Side-chain recognition between a minibinder and a DUF2591 protein

The target was a DUF2591 domain-containing protein from Burkholderiaceae. Its site combined a helical surface rich in alanine and leucine with neighboring strands and loops, where charged residues bordered the nonpolar ones.

Target sequence: MRVEFVSGILLDYWVARASGIEFKTAREAALALDGQMAPCIFKTAQGTLRIAREDVISAWRPSSDWTIGGDIIGRERIGIIPAGIDWKAYATGDMDATSYGVDPLIAAMRAFVVSKFGKEVPDENIFIQGL

Starting sequence of the 75-residue helical binder: MDEEDEKKLDQMADELEEIKKKLQDAENLSDETIDKLYKKLAKIIKELRKLMKKYPDNEEVQSAMNLAFYILQLA

Folding the sequences together gives this model.
Amino acid sequence: MRVEFVSGILLDYWVARASGIEFKTAREAALALDGQMAPCIFKTAQGTLRIAREDVISAWRPSSDWTIGGDIIGRERIGIIPAGIDWKAYATGDMDATSYGVDPLIAAMRAFVVSKFGKEVPDENIFIQGL
Amino acid sequence: MDEEDEKKLDQMADELEEIKKKLQDAENLSDETIDKLYKKLAKIIKELRKLMKKYPDNEEVQSAMNLAFYILQLA
């Protein structure tokens, strides 16, 4: 699956993976809550992602929520410039990466994912599909 | 189970039912309200885990924990 075509919940999933955040069941996430364990994401029955971090369970939408995505941009020092009607982003991680998107968050999150995994990611949609 | 822990469990069970009712209607709630409910739920789950360690075979604690897991995935 090419990262340049990934968006929405799938992009948000791979952003979590690029951040070292594991995907778990809601039950596993609940058992991990105590502030002593690493953050994890899980999928709800409504088809959304939530993150269990310390004592808090909150929405996980880095590609559409500037509060979440902006923290990642700052932490990872992602560069973003206009590119015609789209946006181009630059990330440095395990490898230097560029990607594009119709808005700055999508471009930045794609570039971040590419910087960790390269231009293609496994077709693991089964982790996102169904509950 | 000692009396103080039983009172705490009853209070948490009541809170879980209130959270469940609200989250079953989550489409009509603001994101802020939903986040606050999940913050309460996370605290309850941590307390239930403490009770589960202290009383590993208690069916009321197990039932409350199972309810919390159900609520967790509603929204």

All structures and outcomes described here were computed, and none was measured. Each trial altered the parent sequence, meaning the best design up to that point, and substitutions were carried forward only where stated.

1. Binder glutamine 73, whose backbone hydrogen-bonded to that of target Ala45, was changed to lysine. Compared with the parent sequence, the variant showed a predicted loss of affinity. No reliable pose emerged. Lysine can make the same backbone bond, so its charge or shape was probably responsible.

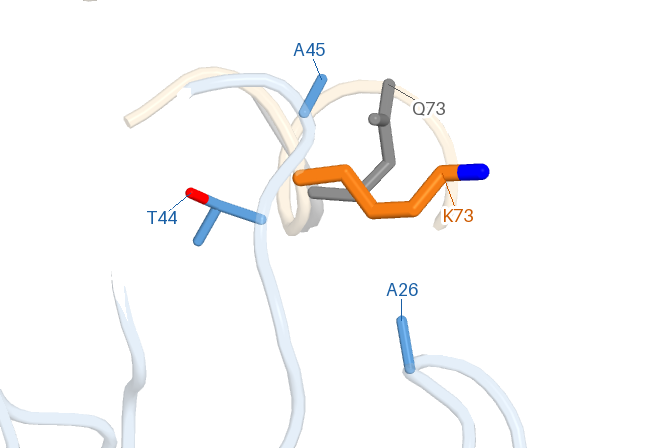
Glutamine 73 to lysine near target Ala26, Thr44 and Ala45, with the old side chain gray, the new one orange and target residues blue. These views use one predicted model apiece and draw its polar contacts as dashes; the text goes by what most predictions agree on, which may be fewer bonds.

2. Aspartate 35 to serine was paired with alanine 75 to glycine. The aspartate had formed a salt bridge with target Arg50, and the alanine a backbone hydrogen bond with target Thr48. In modelled binding, the pair was a step backward. The binder's placement became uncertain, perhaps through the lost charge, a more flexible terminus, or both.

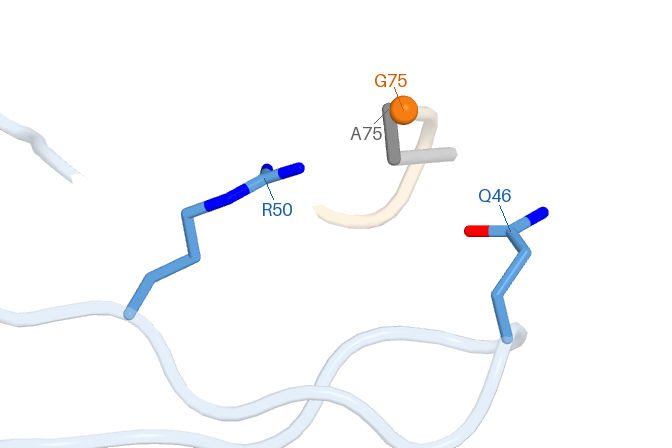
Alanine 75 to glycine, with target Gln46 and Arg50.

3. Phenylalanine 69, which lay in the binder's third helix against target Arg27, Ala30 and Leu31, was changed to isoleucine. Predicted recognition of the target was better, and the substitution was kept. Ile69 rested on target Ala26, Arg27 and Ala30, while binder Gln73 gained contact with target Ala26. The compact, branched hydrocarbon probably fitted this helical surface more closely than the ring had.

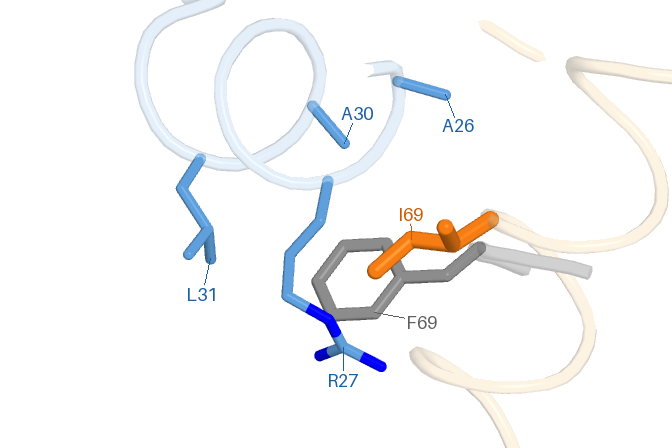
Phenylalanine 69 to isoleucine, with target Ala26, Arg27, Ala30 and Leu31.

4. Leucine 74, which only grazed target Gln46, was changed to alanine. Computed affinity was reduced. Ala74 brushed target Ala45, and contacts shifted elsewhere: binder Ala26 and Tyr38 reached target Gln46, but binder Asn66, Ile69 and Leu72 lost target Arg27, Ala30 and Ile57, respectively. The leucine may have helped seat the helix despite touching little itself.

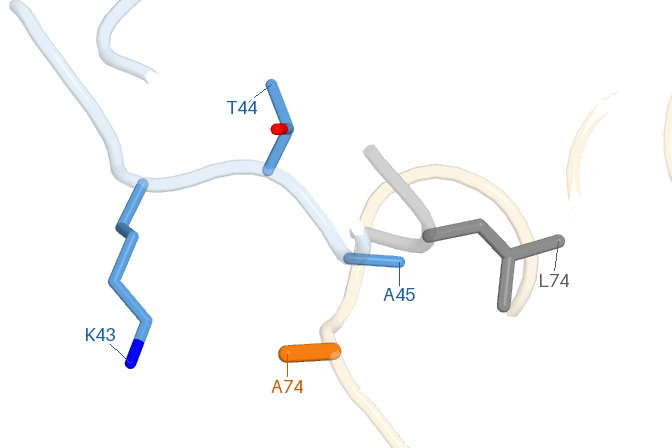
Leucine 74 to alanine near target Lys43, Thr44 and Ala45, with the old binder laid onto the new pose.

5. Leucine 74 to methionine and alanine 75 to threonine altered the terminal residues that met target Gln46 and Thr48. For binding, the combination was predicted to be very harmful. No dependable pose was available to explain the loss or assign it to either substitution.

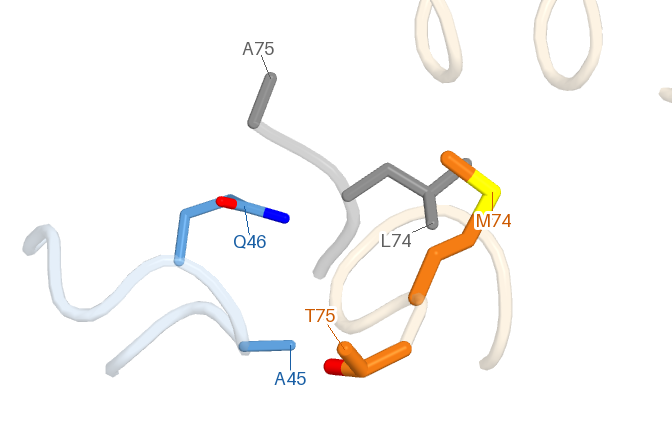
Leucine 74 to methionine and alanine 75 to threonine near target Ala45 and Gln46, with the variant laid onto the earlier pose.

6. Isoleucine 69, in contact with target Ala26, Arg27 and Ala30, was changed to serine. Relative to the parent sequence, the variant showed a large loss of predicted affinity. It could not be placed with confidence. A small polar side chain presumably left the target's alanine methyl groups poorly covered.

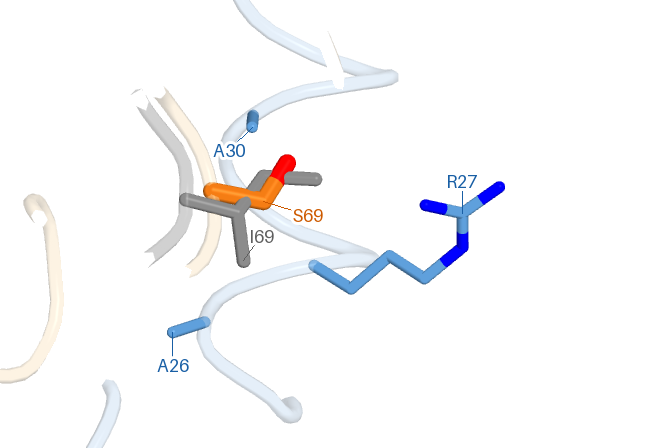
Isoleucine 69 to serine, with target Ala26, Arg27 and Ala30.

7. Tyrosine 38 and glutamine 73 were both changed to methionine. The tyrosine had lain against target Arg50 and Ile57, and the glutamine had engaged target Ala26 and Ala45. In computed binding, this was a long step backward. The pose was unresolved. Removal of the aromatic ring was a plausible cause, although the trial did not isolate it.

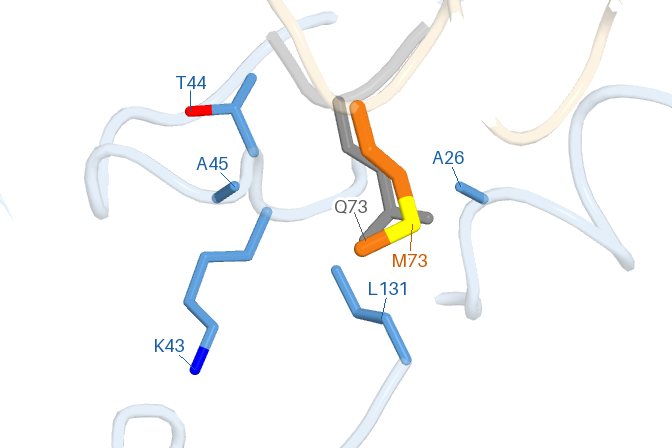
Glutamine 73 to methionine, with target Ala26, Lys43, Thr44, Ala45 and Leu131.

8. Tyrosine 38, reaching from the binder's second helix to target Arg50 and Ile57, was changed to glutamine. Modelled recognition was far poorer, and no convincing pose remained. A broad ring can cover both an arginine and an aliphatic neighbor, which a flexible amide probably could not do on these strands.

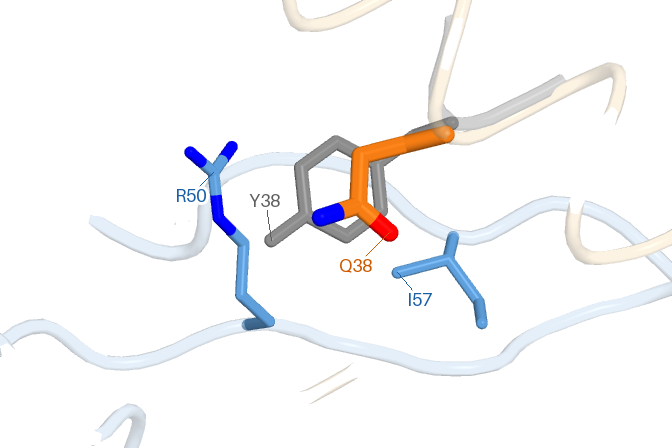
Tyrosine 38 to glutamine, with target Arg50 and Ile57.

9. Aspartate 35 to tyrosine was combined with isoleucine 45 to phenylalanine. In the parent sequence the aspartate only skimmed target Arg50, whereas the isoleucine sat against target Ala30 and Leu33. Expected affinity was sharply reduced. With no reliable pose, crowding by either new ring remained a conjecture.

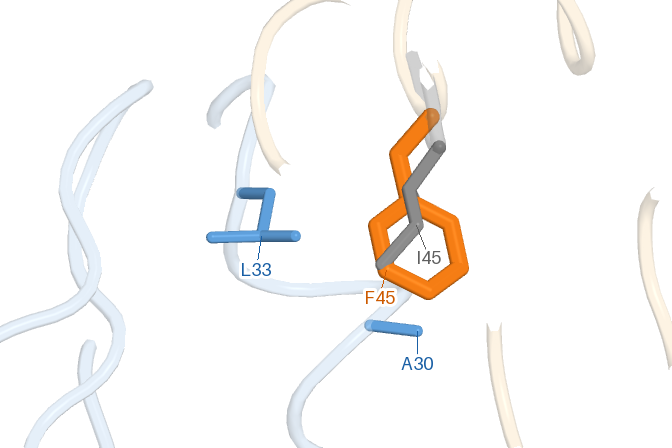
Isoleucine 45 to phenylalanine, with target Ala30 and Leu33.

10. Isoleucine 34, in marginal contact with target Arg50, was changed to glutamine. The substitution was harmful to predicted binding. Gln34 made the same glancing contact, so the interface offered no explanation.

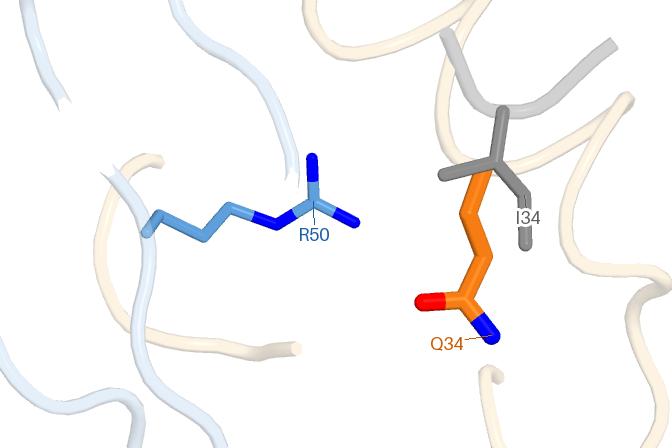
Isoleucine 34 to glutamine, with target Arg50.

11. Arginine 49, in the second helix, was changed to tyrosine. The arginine had lain against target Leu31 and Asp34, formed a salt bridge with the latter, and hydrogen-bonded to the target backbone at Leu31 and Leu33. Compared with the parent sequence, the variant showed a large predicted gain in affinity, and it became the new parent. Tyr49 covered target Ala30, Leu31 and Asp34. Binder Ala42 and Lys46 gained contacts with target Leu33, although binder Ile45 lost target Ala30. The ring probably buried this surface without the cost of stripping water from a charged arginine.

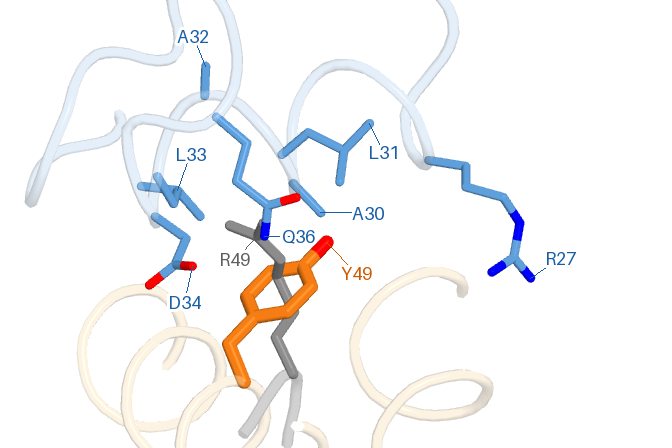
Arginine 49 to tyrosine, with target Ala30, Leu31, Leu33 and Asp34.

12. Tyrosine 49, lying across target Ala30, Leu31 and Asp34, was changed to glutamate. In modelled binding, this was a major setback. Glu49 lost that packing and brought its negative charge near target Asp34, so repulsion probably compounded the loss of the ring.

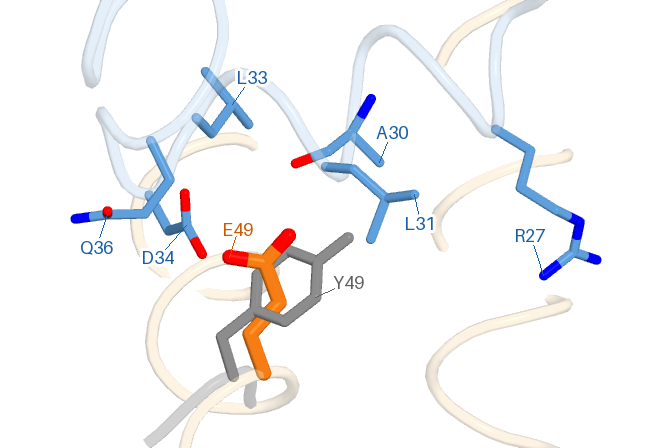
Tyrosine 49 to glutamate, with target Ala30, Leu31, Leu33 and Asp34.

13. Isoleucine 69 to glutamate accompanied alanine 75 to proline. The isoleucine had touched target Ala26, Arg27 and Ala30, and the alanine backbone had bonded to target Thr48. Predicted recognition was much poorer. Glu69 formed a salt bridge with target Arg27 but left both alanines, while Pro75 lost the hydrogen bond and merely grazed target Ala45. Binder Asn66 and Leu72 also lost contacts. The new ion pair apparently could not compensate, though neither substitution could be blamed alone.

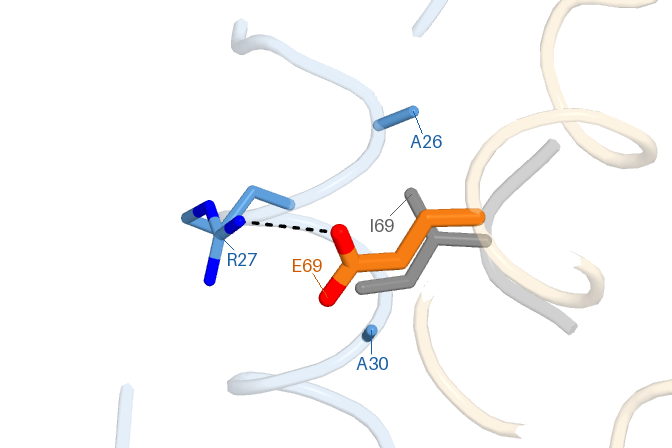
Isoleucine 69 to glutamate, with target Ala26, Arg27 and Ala30.

14. Lysine 46, which formed a salt bridge with target Asp55 and a hydrogen bond to the backbone of target Leu33, was changed to tyrosine. Computed affinity fell steeply. Tyr46 kept only a faint contact with target Leu33. Facing an acidic loop, this position seemed to need a positive charge more than an aromatic surface.

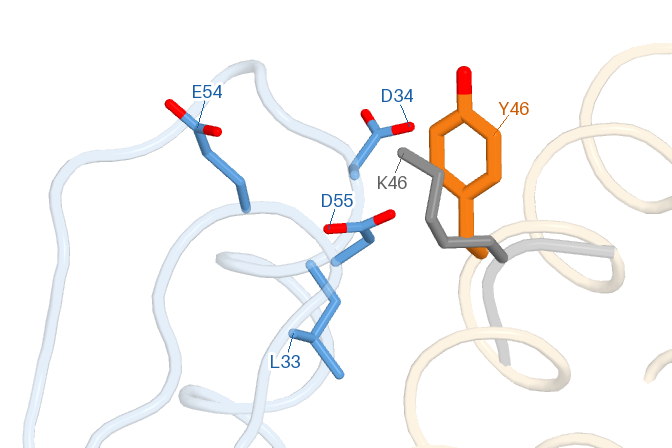
Lysine 46 to tyrosine, with target Leu33, Asp34, Glu54 and Asp55.

15. Isoleucine 34 to leucine was paired with tyrosine 49 to asparagine. The isoleucine had brushed target Arg50, and the tyrosine had covered target Ala30, Leu31 and Asp34. The pair was very harmful to modelled binding. Leu34 made no steady contact, while Asn49 touched target Asp34 and hydrogen-bonded to the target backbone at Ala30 and Leu33. Polar bonds again seemed a poor exchange for the ring, although Leu34 may have contributed.

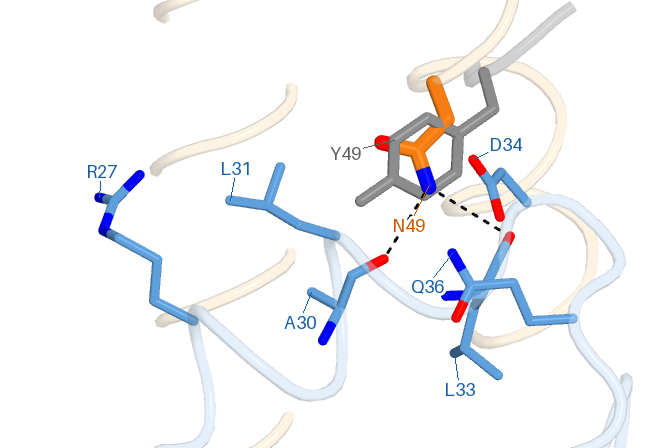
Tyrosine 49 to asparagine, with target Ala30, Leu31, Leu33 and Asp34.

16. Asparagine 66 to glutamine was combined with glutamine 73 to tyrosine. Asn66 had hydrogen-bonded to target Arg27, and Gln73 had met target Ala26 and the Ala45 backbone. Against the parent sequence, the variant showed essentially no change in predicted affinity and was not kept. Both hydrogen bonds survived, and Tyr73 spread onto target Lys43, Thr44, Gly130 and Leu131. Binder Ile69 lost target Ala26, however, which may have offset the wider contact.

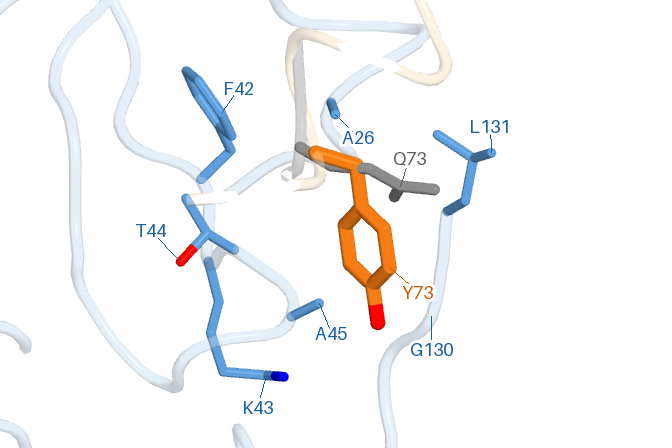
Glutamine 73 to tyrosine, with target Ala26, Lys43, Thr44, Ala45, Gly130 and Leu131.

17. Isoleucine 45 to valine was paired with leucine 72 to methionine. The isoleucine had touched target Leu33, and the leucine target Ala26, Ala30, Phe42 and Ile57. In predicted binding, the pair was an improvement, and both substitutions were kept. Val45 reached target Ala30 as well as Leu33, and Met72 exchanged target Ala26 for Ala29, although binder Lys46 lost its bond to the target backbone. A shorter branch and a more flexible chain may have fitted better around target Ala30, but their effects were not separated.

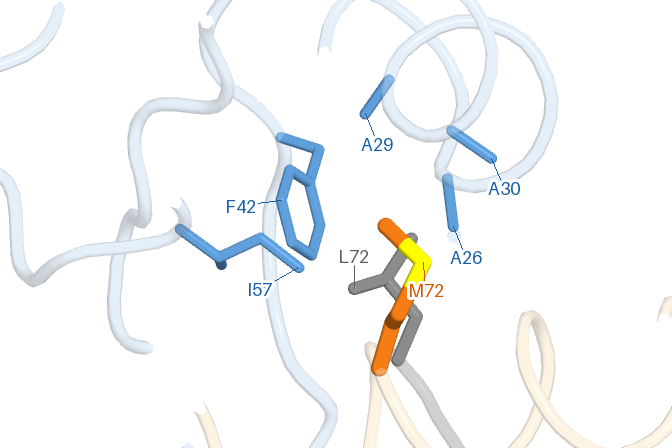
Leucine 72 to methionine, with target Ala26, Ala29, Ala30, Phe42 and Ile57.

The best design carried isoleucine 45 to valine, arginine 49 to tyrosine, phenylalanine 69 to isoleucine and leucine 72 to methionine. Its interface was modelled with confidence, and it was predicted to bind far better than the starting design.

Final sequence: MDEEDEKKLDQMADELEEIKKKLQDAENLSDETIDKLYKKLAKIVKELYKLMKKYPDNEEVQSAMNLAIYIMQLA

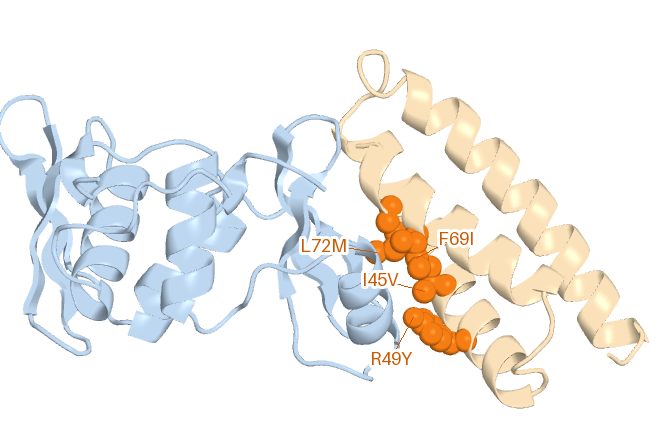
The final complex, with the target pale blue, the binder pale orange and side chains that differ from the start as orange spheres.

The predictions favored close nonpolar packing around target Ala30. On the binder, this meant tyrosine at 49, a compact hydrophobic residue such as isoleucine at 69, and valine at 45 together with methionine at 72. They also favored the Tyr38 ring against target Arg50 and Ile57, and the positive charge of Lys46 beside target Glu54 and Asp55. Polar links from binder Asp31, Asn66, Gln73 and Ala75 to target Arg61, Arg27, Ala45 and Thr48, respectively, accompanied this packing.

The predictions disfavored serine at binder position 69, a negative charge at 49, lysine at 73, and removal of the ring at 38 or the charge at 46. Binder Ile34 and Leu74 were best retained despite their slight contacts. On the target's helical surface, well-fitted packing generally fared better than salt bridges or hydrogen bonds made at its expense.